A minibinder against a Lachnospiraceae DUF6431 protein

A glutamate sat in a target loop just beyond two closely spaced cysteines, where it formed salt bridges with arginines of the starting binder. The target was a DUF6431 domain-containing protein from Lachnospiraceae, possibly a single domain of it, and the binder had 69 residues.

Target sequence: MIFYVRSRETIPCPDCEAKLTVIGSRKRGLIEYSGEKKVLIIRRLRCPGCGKIHHELPDIIVPYKRYSSETVELIISPSKEQKDDYPCELSTAKRLKIWFFLLRNYFKNTLLSLTFLYDYEEALSKEIQCLLFRLNNSSGFNGWLKKLVRYLVNSGRWLHTRSA

Starting binder: MKEIKKYPLKNGFLEIIREYYKDNDGKERNRIRQRYYRYNDDGSASLYGSSIFYIYDDPDDYPYELVEV

The predicted pose of the binder on its target:
Amino acid sequence: MIFYVRSRETIPCPDCEAKLTVIGSRKRGLIEYSGEKKVLIIRRLRCPGCGKIHHELPDIIVPYKRYSSETVELIISPSKEQKDDYPCELSTAKRLKIWFFLLRNYFKNTLLSLTFLYDYEEALSKEIQCLLFRLNNSSGFNGWLKKLVRYLVNSGRWLHTRSA
Amino acid sequence: MKEIKKYPLKNGFLEIIREYYKDNDGKERNRIRQRYYRYNDDGSASLYGSSIFYIYDDPDDYPYELVEV
């Protein structure tokens, strides 16, 4: 099924804060846990100040991953060693688990630094503390990974999670 | 309406701003804008990065919706 992404947010250029100009769109595939494939139409945005091109990605997309944040969350959550009904090969599931294991401390340290920075903003502080708890105690789906993605992307820290 | 706080950094400062705005549906919301400044050799400051953290207080709120084509 094909979906248009309608955002409530307007994000300026992170380098110069200029208003971004829509220059087109592109299709982006997304695989759900059931194996259902979705196609998202996402906007391509250009900064008139620095010329950089950005893609407007909703938080159901984990950058650099083709599976939804729900799917990745379910694969990486503590559970039985192996699940038979993953929407991917077992080697792909193992690679996602290793990816998360290697980055878990980076995620915690990033969230901790944001907690110290925003301790005076009750709404942010409460949500970040909830994420810190869930990194250590998650099982099954509860929607924590998409929130983690938002915080790391918005702070410019997601690039450190990129793998070849 | 804006509230501005500044925090010193090693060679610059961080500016944190609460902004009130209307979203694309007309609902009043607030967001936290973060600006990183670096001091130049002449003592002035240059913006070198920024980010925005959107606040969703209502559990039914989402930052986007998917519209089937």

That glutamate was target E17. Elsewhere, the binder's fifth strand paired with the target's first, and other binder strands met the helices carrying target L117 and Y151. All structures and binding outcomes here were predicted from modelled interfaces, not measured. Each candidate added mutations to the reference, the best binder so far. Mutated positions always belong to the binder.

The first candidate combined R to K at position 18, R to Y at position 33 and S to G at position 51. R18 had formed a salt bridge with target E121, R33 had bridged to target E17, and S51 had grazed target N154. Scoring placed it above the starting design in predicted binding, making it the reference. K18 kept its bridge, G51 made only faint contacts, and Y33 lay against target P12, P14 and E17. Aromatic rings stack well on prolines, which may have helped, though no mutation was isolated.

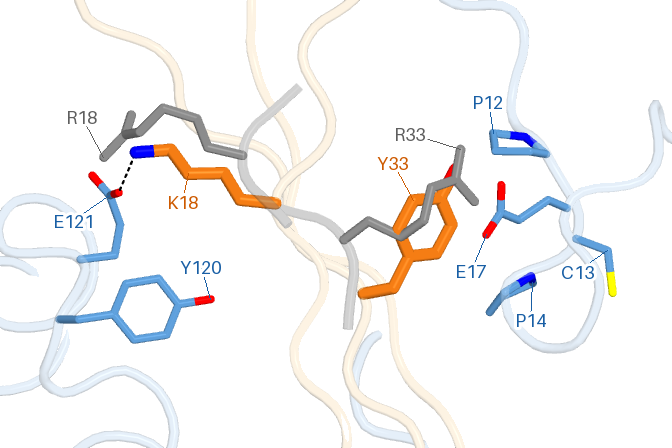
Positions 33 (R to Y) and 18 (R to K) near target P12, P14, E17 and E121, with old side chains gray, new ones orange and target residues blue. Here and below, any dashes link polar atoms that lie close in one sampled model; the description keeps to bonds found in a majority of the models.

Next came K to T at position 5 and E to R at position 19. In the first strand, K5 had rested on target Y120, while E19 in the second sat near the like-charged target E17. The pair was expected to lower affinity sharply. No reliable pose emerged. Relieving repulsion looked sensible, but threonine may have been too short to reach Y120.

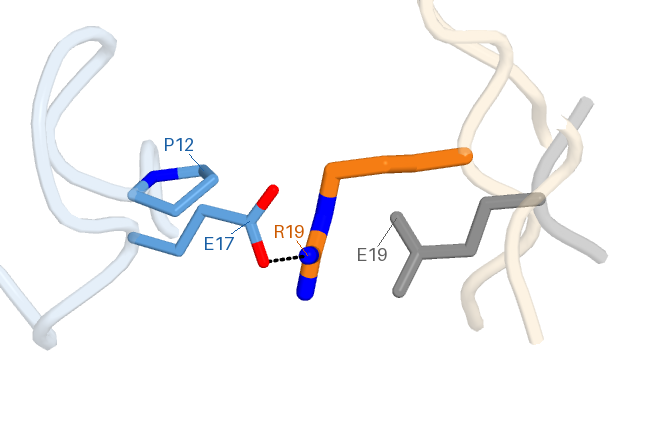
E to R at position 19, near target P12 and E17.

Another candidate carried Y to M at position 7, Y to H at position 33 and I to G at position 55. Y7 had brushed target Y120, Y33 had covered the target prolines, and I55 had touched target E121 and L124. My guess from the modelling was that binding weakened. The binder's placement was uncertain. Glycine removed a hydrophobic contact and favors strands poorly, making it one suspect.

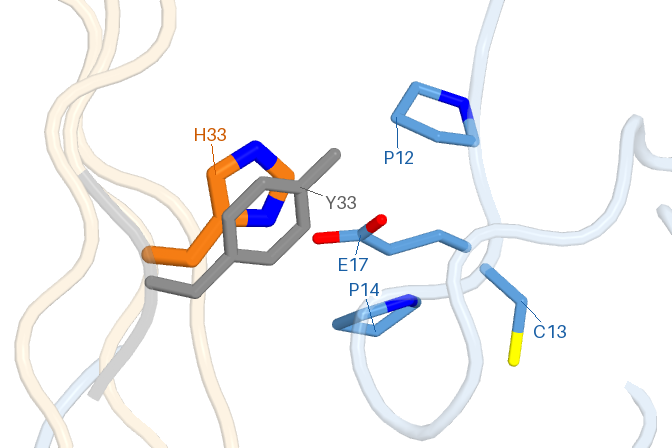
Y to H at position 33, beside target P12, P14 and E17.

K to R at position 18 came with I to S at position 52. K18 had bridged to target E121, and I52, in the fourth strand, had nestled against target P12 and P14. Predicted binding fell below the reference. No pose was dependable, but small, polar serine seemed a poor partner for proline rings.

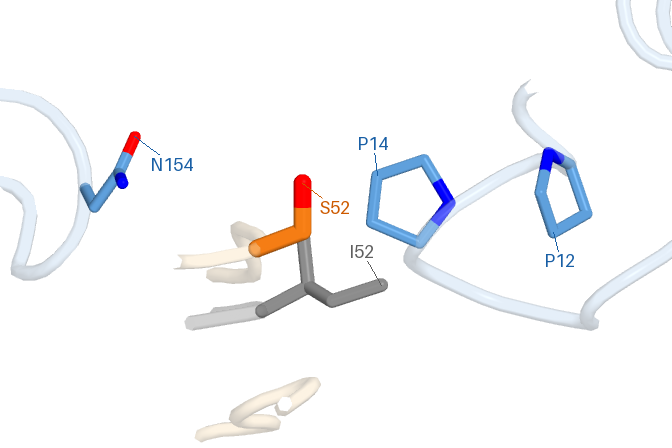
I to S at position 52, near target P12, P14 and N154.

I to R at position 32 was paired with Y to L at position 62. I32, in the third strand, had leaned on target E121, and loop residue Y62 had skimmed target R8. These were expected to lower affinity. Arginine might have paired with E121, but without a trustworthy pose the contacts offered no explanation.

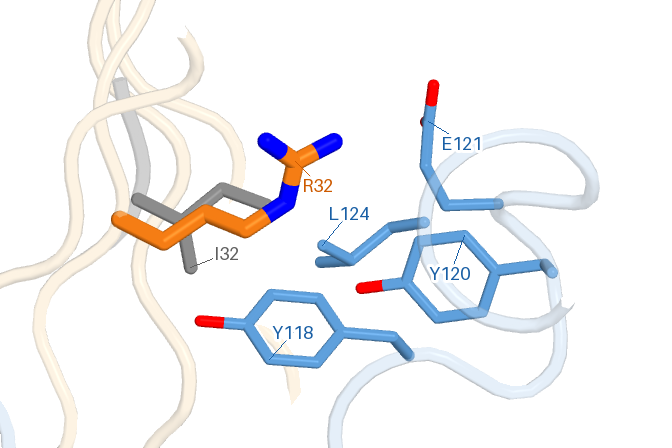
I to R at position 32, near target Y118, E121 and L124.

The next candidate made R to S at position 35, Y to E at position 64 and E to Q at position 65. R35 had bridged to target E17 and hydrogen-bonded to the target backbone at P14 and D15. Y64 had touched target V5, P58 and D59, and E65 had paired with target R6. The models suggested much weaker binding. The pose was unresolved, perhaps because R35's bonds were gone and a new acid faced D59.

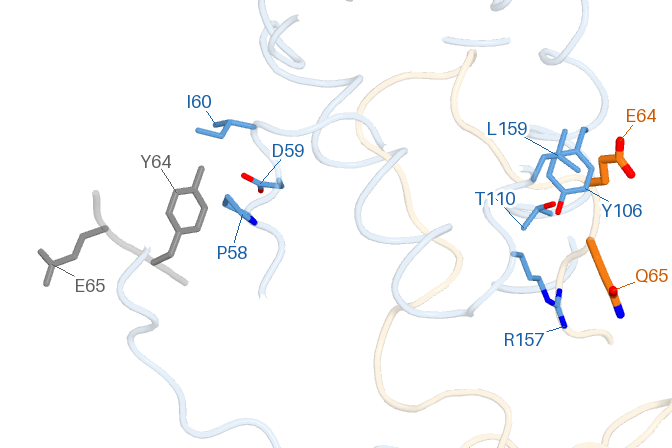
Y to E at position 64 and E to Q at position 65, overlaid on the reference pose near target P58, D59 and I60.

Y to P at position 36 accompanied E to F at position 68. Y36 had hydrogen-bonded to target R157, and E68 had lain against target F3. Scoring put predicted binding far below the reference. No convincing complex formed. Proline lacks the amide hydrogen used in sheet pairing, so it may have disrupted the third strand.

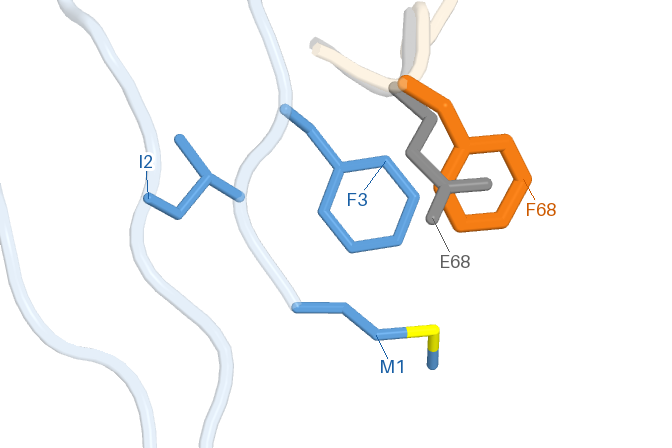
E to F at position 68, beside target M1, I2 and F3.

Then came Y to H at position 56 and E to V at position 65. Loop residue Y56 had hydrogen-bonded to target E9, and E65 had paired backbones with target R6. Affinity was expected to stay about the same, and the reference was retained. H56 only brushed E9, while V65 kept the pairing and binder D61 gained a bridge to target R8. Backbone bonds need no particular side chain, which probably explained the tolerance for valine.

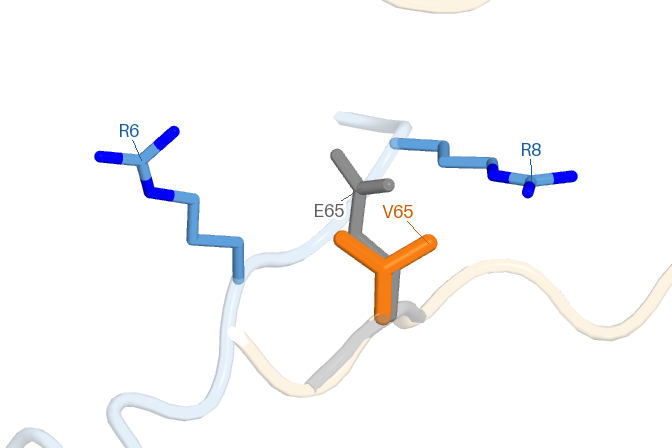
E to V at position 65, beside target R6 and R8.

One candidate joined I to S at position 17, L to I at position 66 and V to I at position 69. Binder I17 had no steady target contact, L66 had touched target F3, V5 and L40, and terminal V69 had met target I2, F3 and Y4. My guess from the prediction was that binding weakened greatly. No pose was secure. Serine may have undermined the binder's fold, or the isoleucines may have fitted poorly.

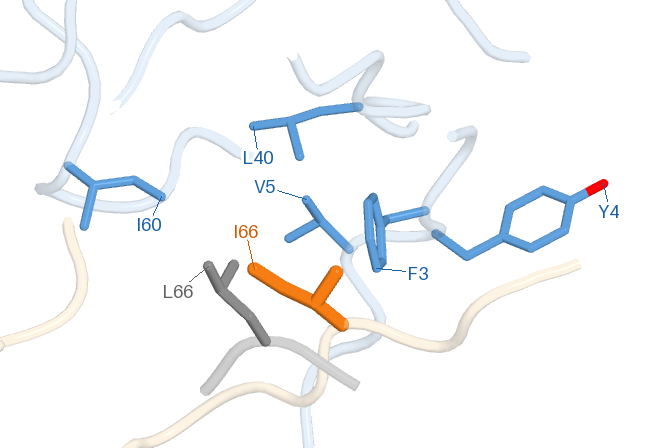
L to I at position 66, among target F3, V5, L40 and I60.

N to Y at position 24, G to L at position 51 and P to G at position 63 followed. N24 had hydrogen-bonded to target R8 and T10, G51 had lain near target P14, N154 and S155, and P63 had made a backbone bond to R8. Predicted binding ranked far below the reference. The pose was uncertain, leaving lost hydrogen bonds, crowding and a looser loop all plausible.

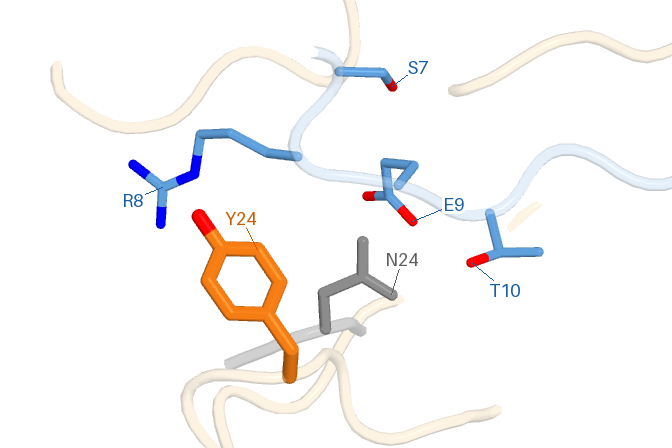
N to Y at position 24, overlaid on the reference pose beside target S7, R8, E9 and T10.

F to H at position 53 came with Y to L at position 54, both in the fourth strand. F53 had sat among target Y118, Y151, N154 and S155, and Y54 had touched target E9. The pair was expected to raise affinity and became the reference. H53 kept those neighbors and added hydrogen bonds to Y118 and S155, while L54 settled on target I11. A polar ring in polar surroundings and a hydrophobic pairing could each have contributed.

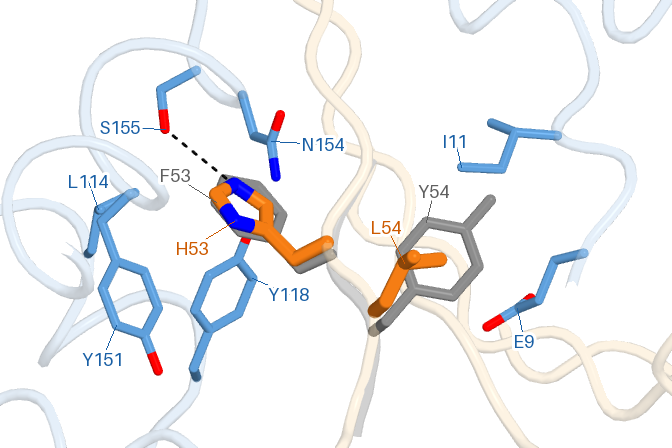
F to H at position 53 and Y to L at position 54, near target I11, Y118, Y151 and S155.

The next mutations were K to F at position 18, R to Y at position 31 and I to V at position 32. K18 had contacted target Y120 and E121, R31 target P12, and I32 target Y118 and E121. My reading of the models was that binding weakened greatly. No reliable pose remained, and losing the salt bridge to E121 was one possible cause.

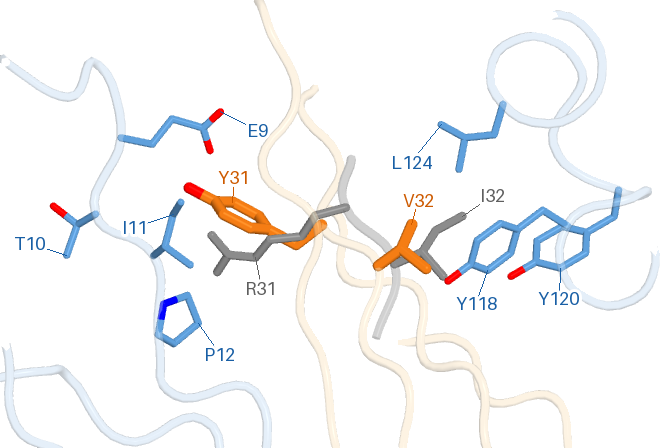
R to Y at position 31 and I to V at position 32, overlaid on the reference pose near target P12 and Y118.

Y to F at position 21 was combined with Y to H at position 33. Y21, in the second strand, had hydrogen-bonded to target E9, and Y33 had spanned target P12, P14 and E17. Scoring placed predicted binding far below the reference. F21, lacking the hydroxyl, merely grazed E9, while the smaller H33 lost P14 and hardly reached the others. Both losses probably mattered, though their shares were unknown.

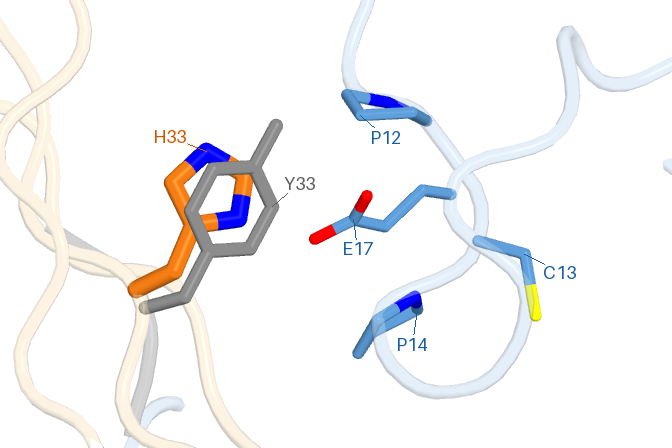
Y to H at position 33, facing target P12, C13, P14 and E17.

Another candidate held K to I at position 2, L to Y at position 54 and I to Y at position 55. K2 had bridged to target E17, L54 had touched target I11, and I55 had met target E121 and L124. These were expected to lower affinity sharply. The binder had no clear placement. Earlier references had accommodated Y54, so the lost bridge or the bulk at 55 seemed likelier causes.

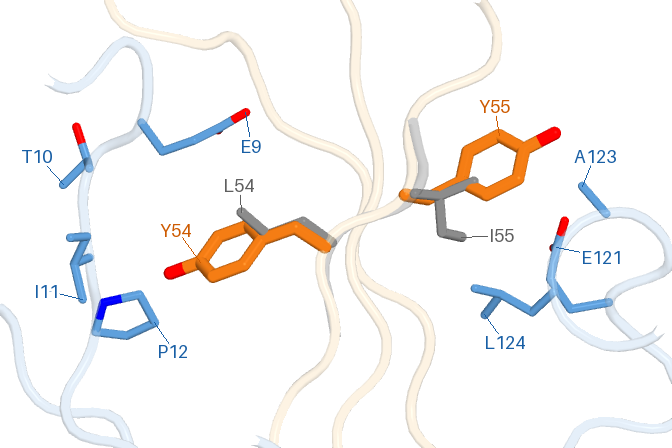
L to Y at position 54 and I to Y at position 55, near target I11, E121 and L124.

P to L at position 63 came with E to R at position 65. Their backbones had bonded to target R8 and R6 respectively, and E65 now formed salt bridges with both arginines. My guess from the modelling was that binding weakened. The backbone bonds survived and L63 touched target E9, but R65 put positive charge near R8. Since neutral valine had been tolerated, repulsion seemed more plausible than the lost bridges alone.

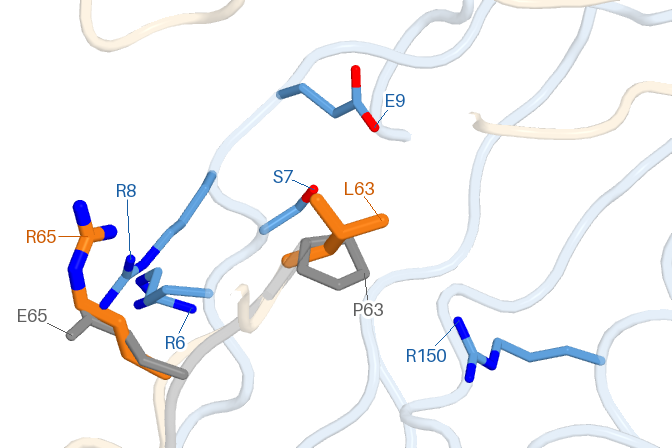
E to R at position 65 and P to L at position 63, beside target R6, R8 and E9.

Y to V at position 7, Y to L at position 33 and I to S at position 52 came together. Y7 had touched target L117, while Y33 and I52 had shared target P12 and P14. Predicted binding ranked far below the reference. No pose was dependable. Shrinking both residues over the prolines may have uncovered too much nonpolar surface.

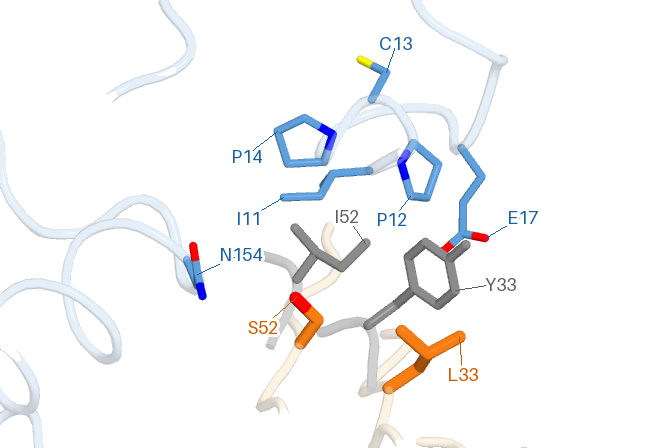
I to S at position 52 and Y to L at position 33, around target P12 and P14.

K to A at position 5 was paired with Q to A at position 34. K5 had rested on target Y120, and Q34 had hydrogen-bonded to target Y118 and touched S155. Affinity was expected to drop steeply. The pose was unresolved, but alanine probably could not reach these partners, echoing the earlier shortening at position 5.

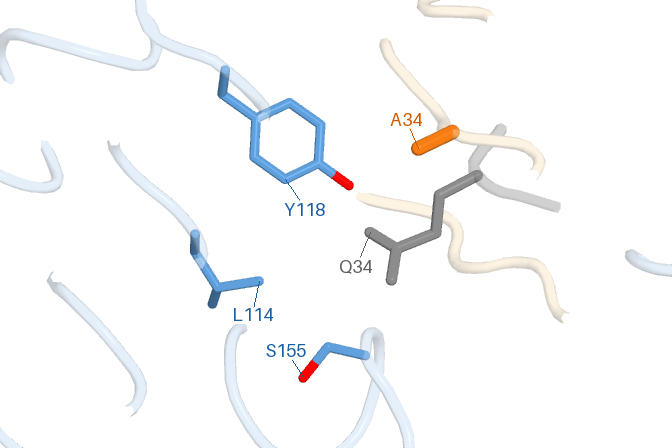
Q to A at position 34, near target L114, Y118 and S155.

Then came K to R at position 2 and D to E at position 61. K2 had bridged to target E17, while loop residue D61 had no steady contact. My guess from the prediction was that binding strengthened, and this candidate became the reference. R2 kept the bridge, E61 just reached target R8 and R150, and binder Y62 gained contacts with target P58 and D59. The loop may have seated better, though neither mutation was isolated.

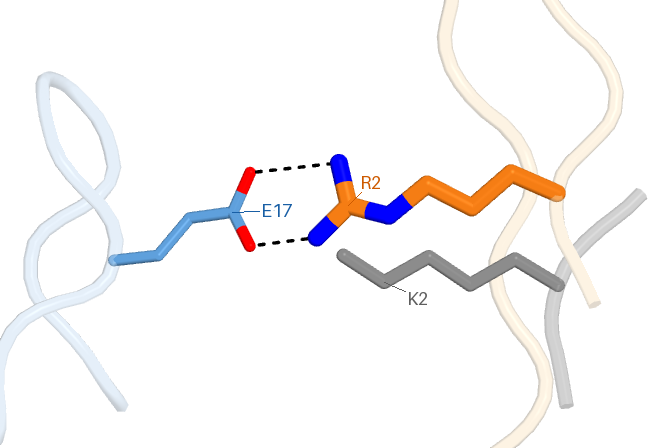
K to R at position 2, beside target E17.

Another candidate combined K to R at position 18, H to Y at position 53 and L to T at position 66. K18 had bridged to target E121, H53 had hydrogen-bonded to target Y118, and L66 had lain against target F3, L40 and I60. Scoring put predicted binding far below the reference. R18 lost the bridge, Y53 exchanged Y118 for target L124, and T66 made only faint contacts. Arginine had bridged in the starting design, so the changes at 53 and 66 seemed stronger suspects.

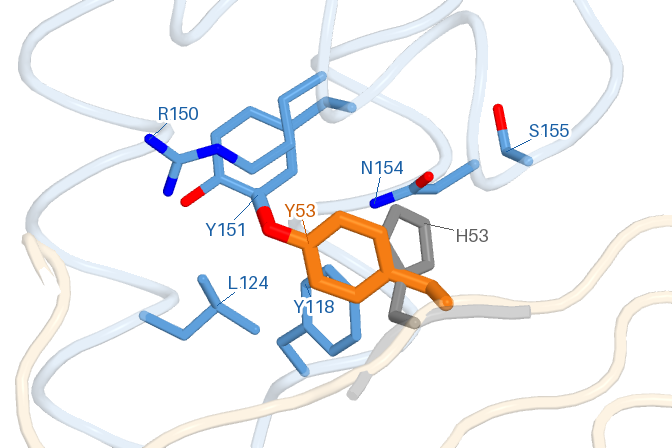
H to Y at position 53, among target Y118, L124, Y151 and N154.

The best design overall carried R2, K18, Y33, G51, H53, L54 and E61. Its predicted binding was far better than the starting design's, with a confidently modelled interface.

Final binder: MREIKKYPLKNGFLEIIKEYYKDNDGKERNRIYQRYYRYNDDGSASLYGSGIHLIYDDPDEYPYELVEV

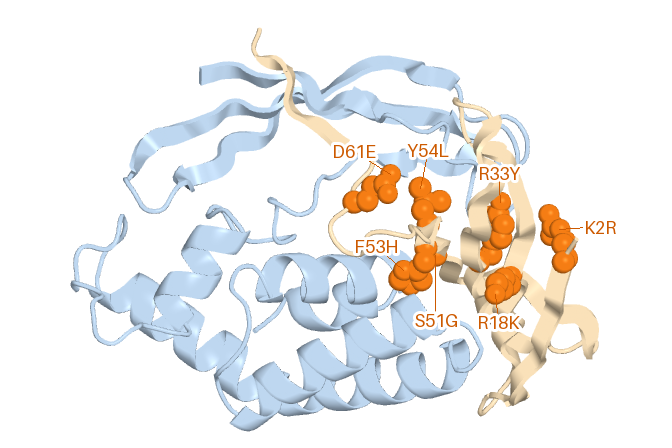
The whole final complex, with the target pale blue, the binder pale orange and side chains that differ from the start as orange spheres.

The predictions favored a binder whose positions 63 to 69 paired backbones with the target's first strand and adjoining loop, with leucine at 66 against target F3, L40 and I60 and an acidic or neutral residue at 65. Over target I11, P12 and P14, they favored broad nonpolar cover from binder Y33, I52 and L54. Around target Y118, they favored hydrogen-bonding side chains, histidine at 53 and glutamine at 34.

The preferred designs also met target E17 with basic residues at 2 and 35, target Y120 and E121 with lysines at 5 and 18, and target E9 with a tyrosine hydroxyl at 21. The predictions argued against shortening these side chains, placing positive charge near target R8, and putting proline in a strand. Because every candidate carried several mutations, each single-position preference remained an inference.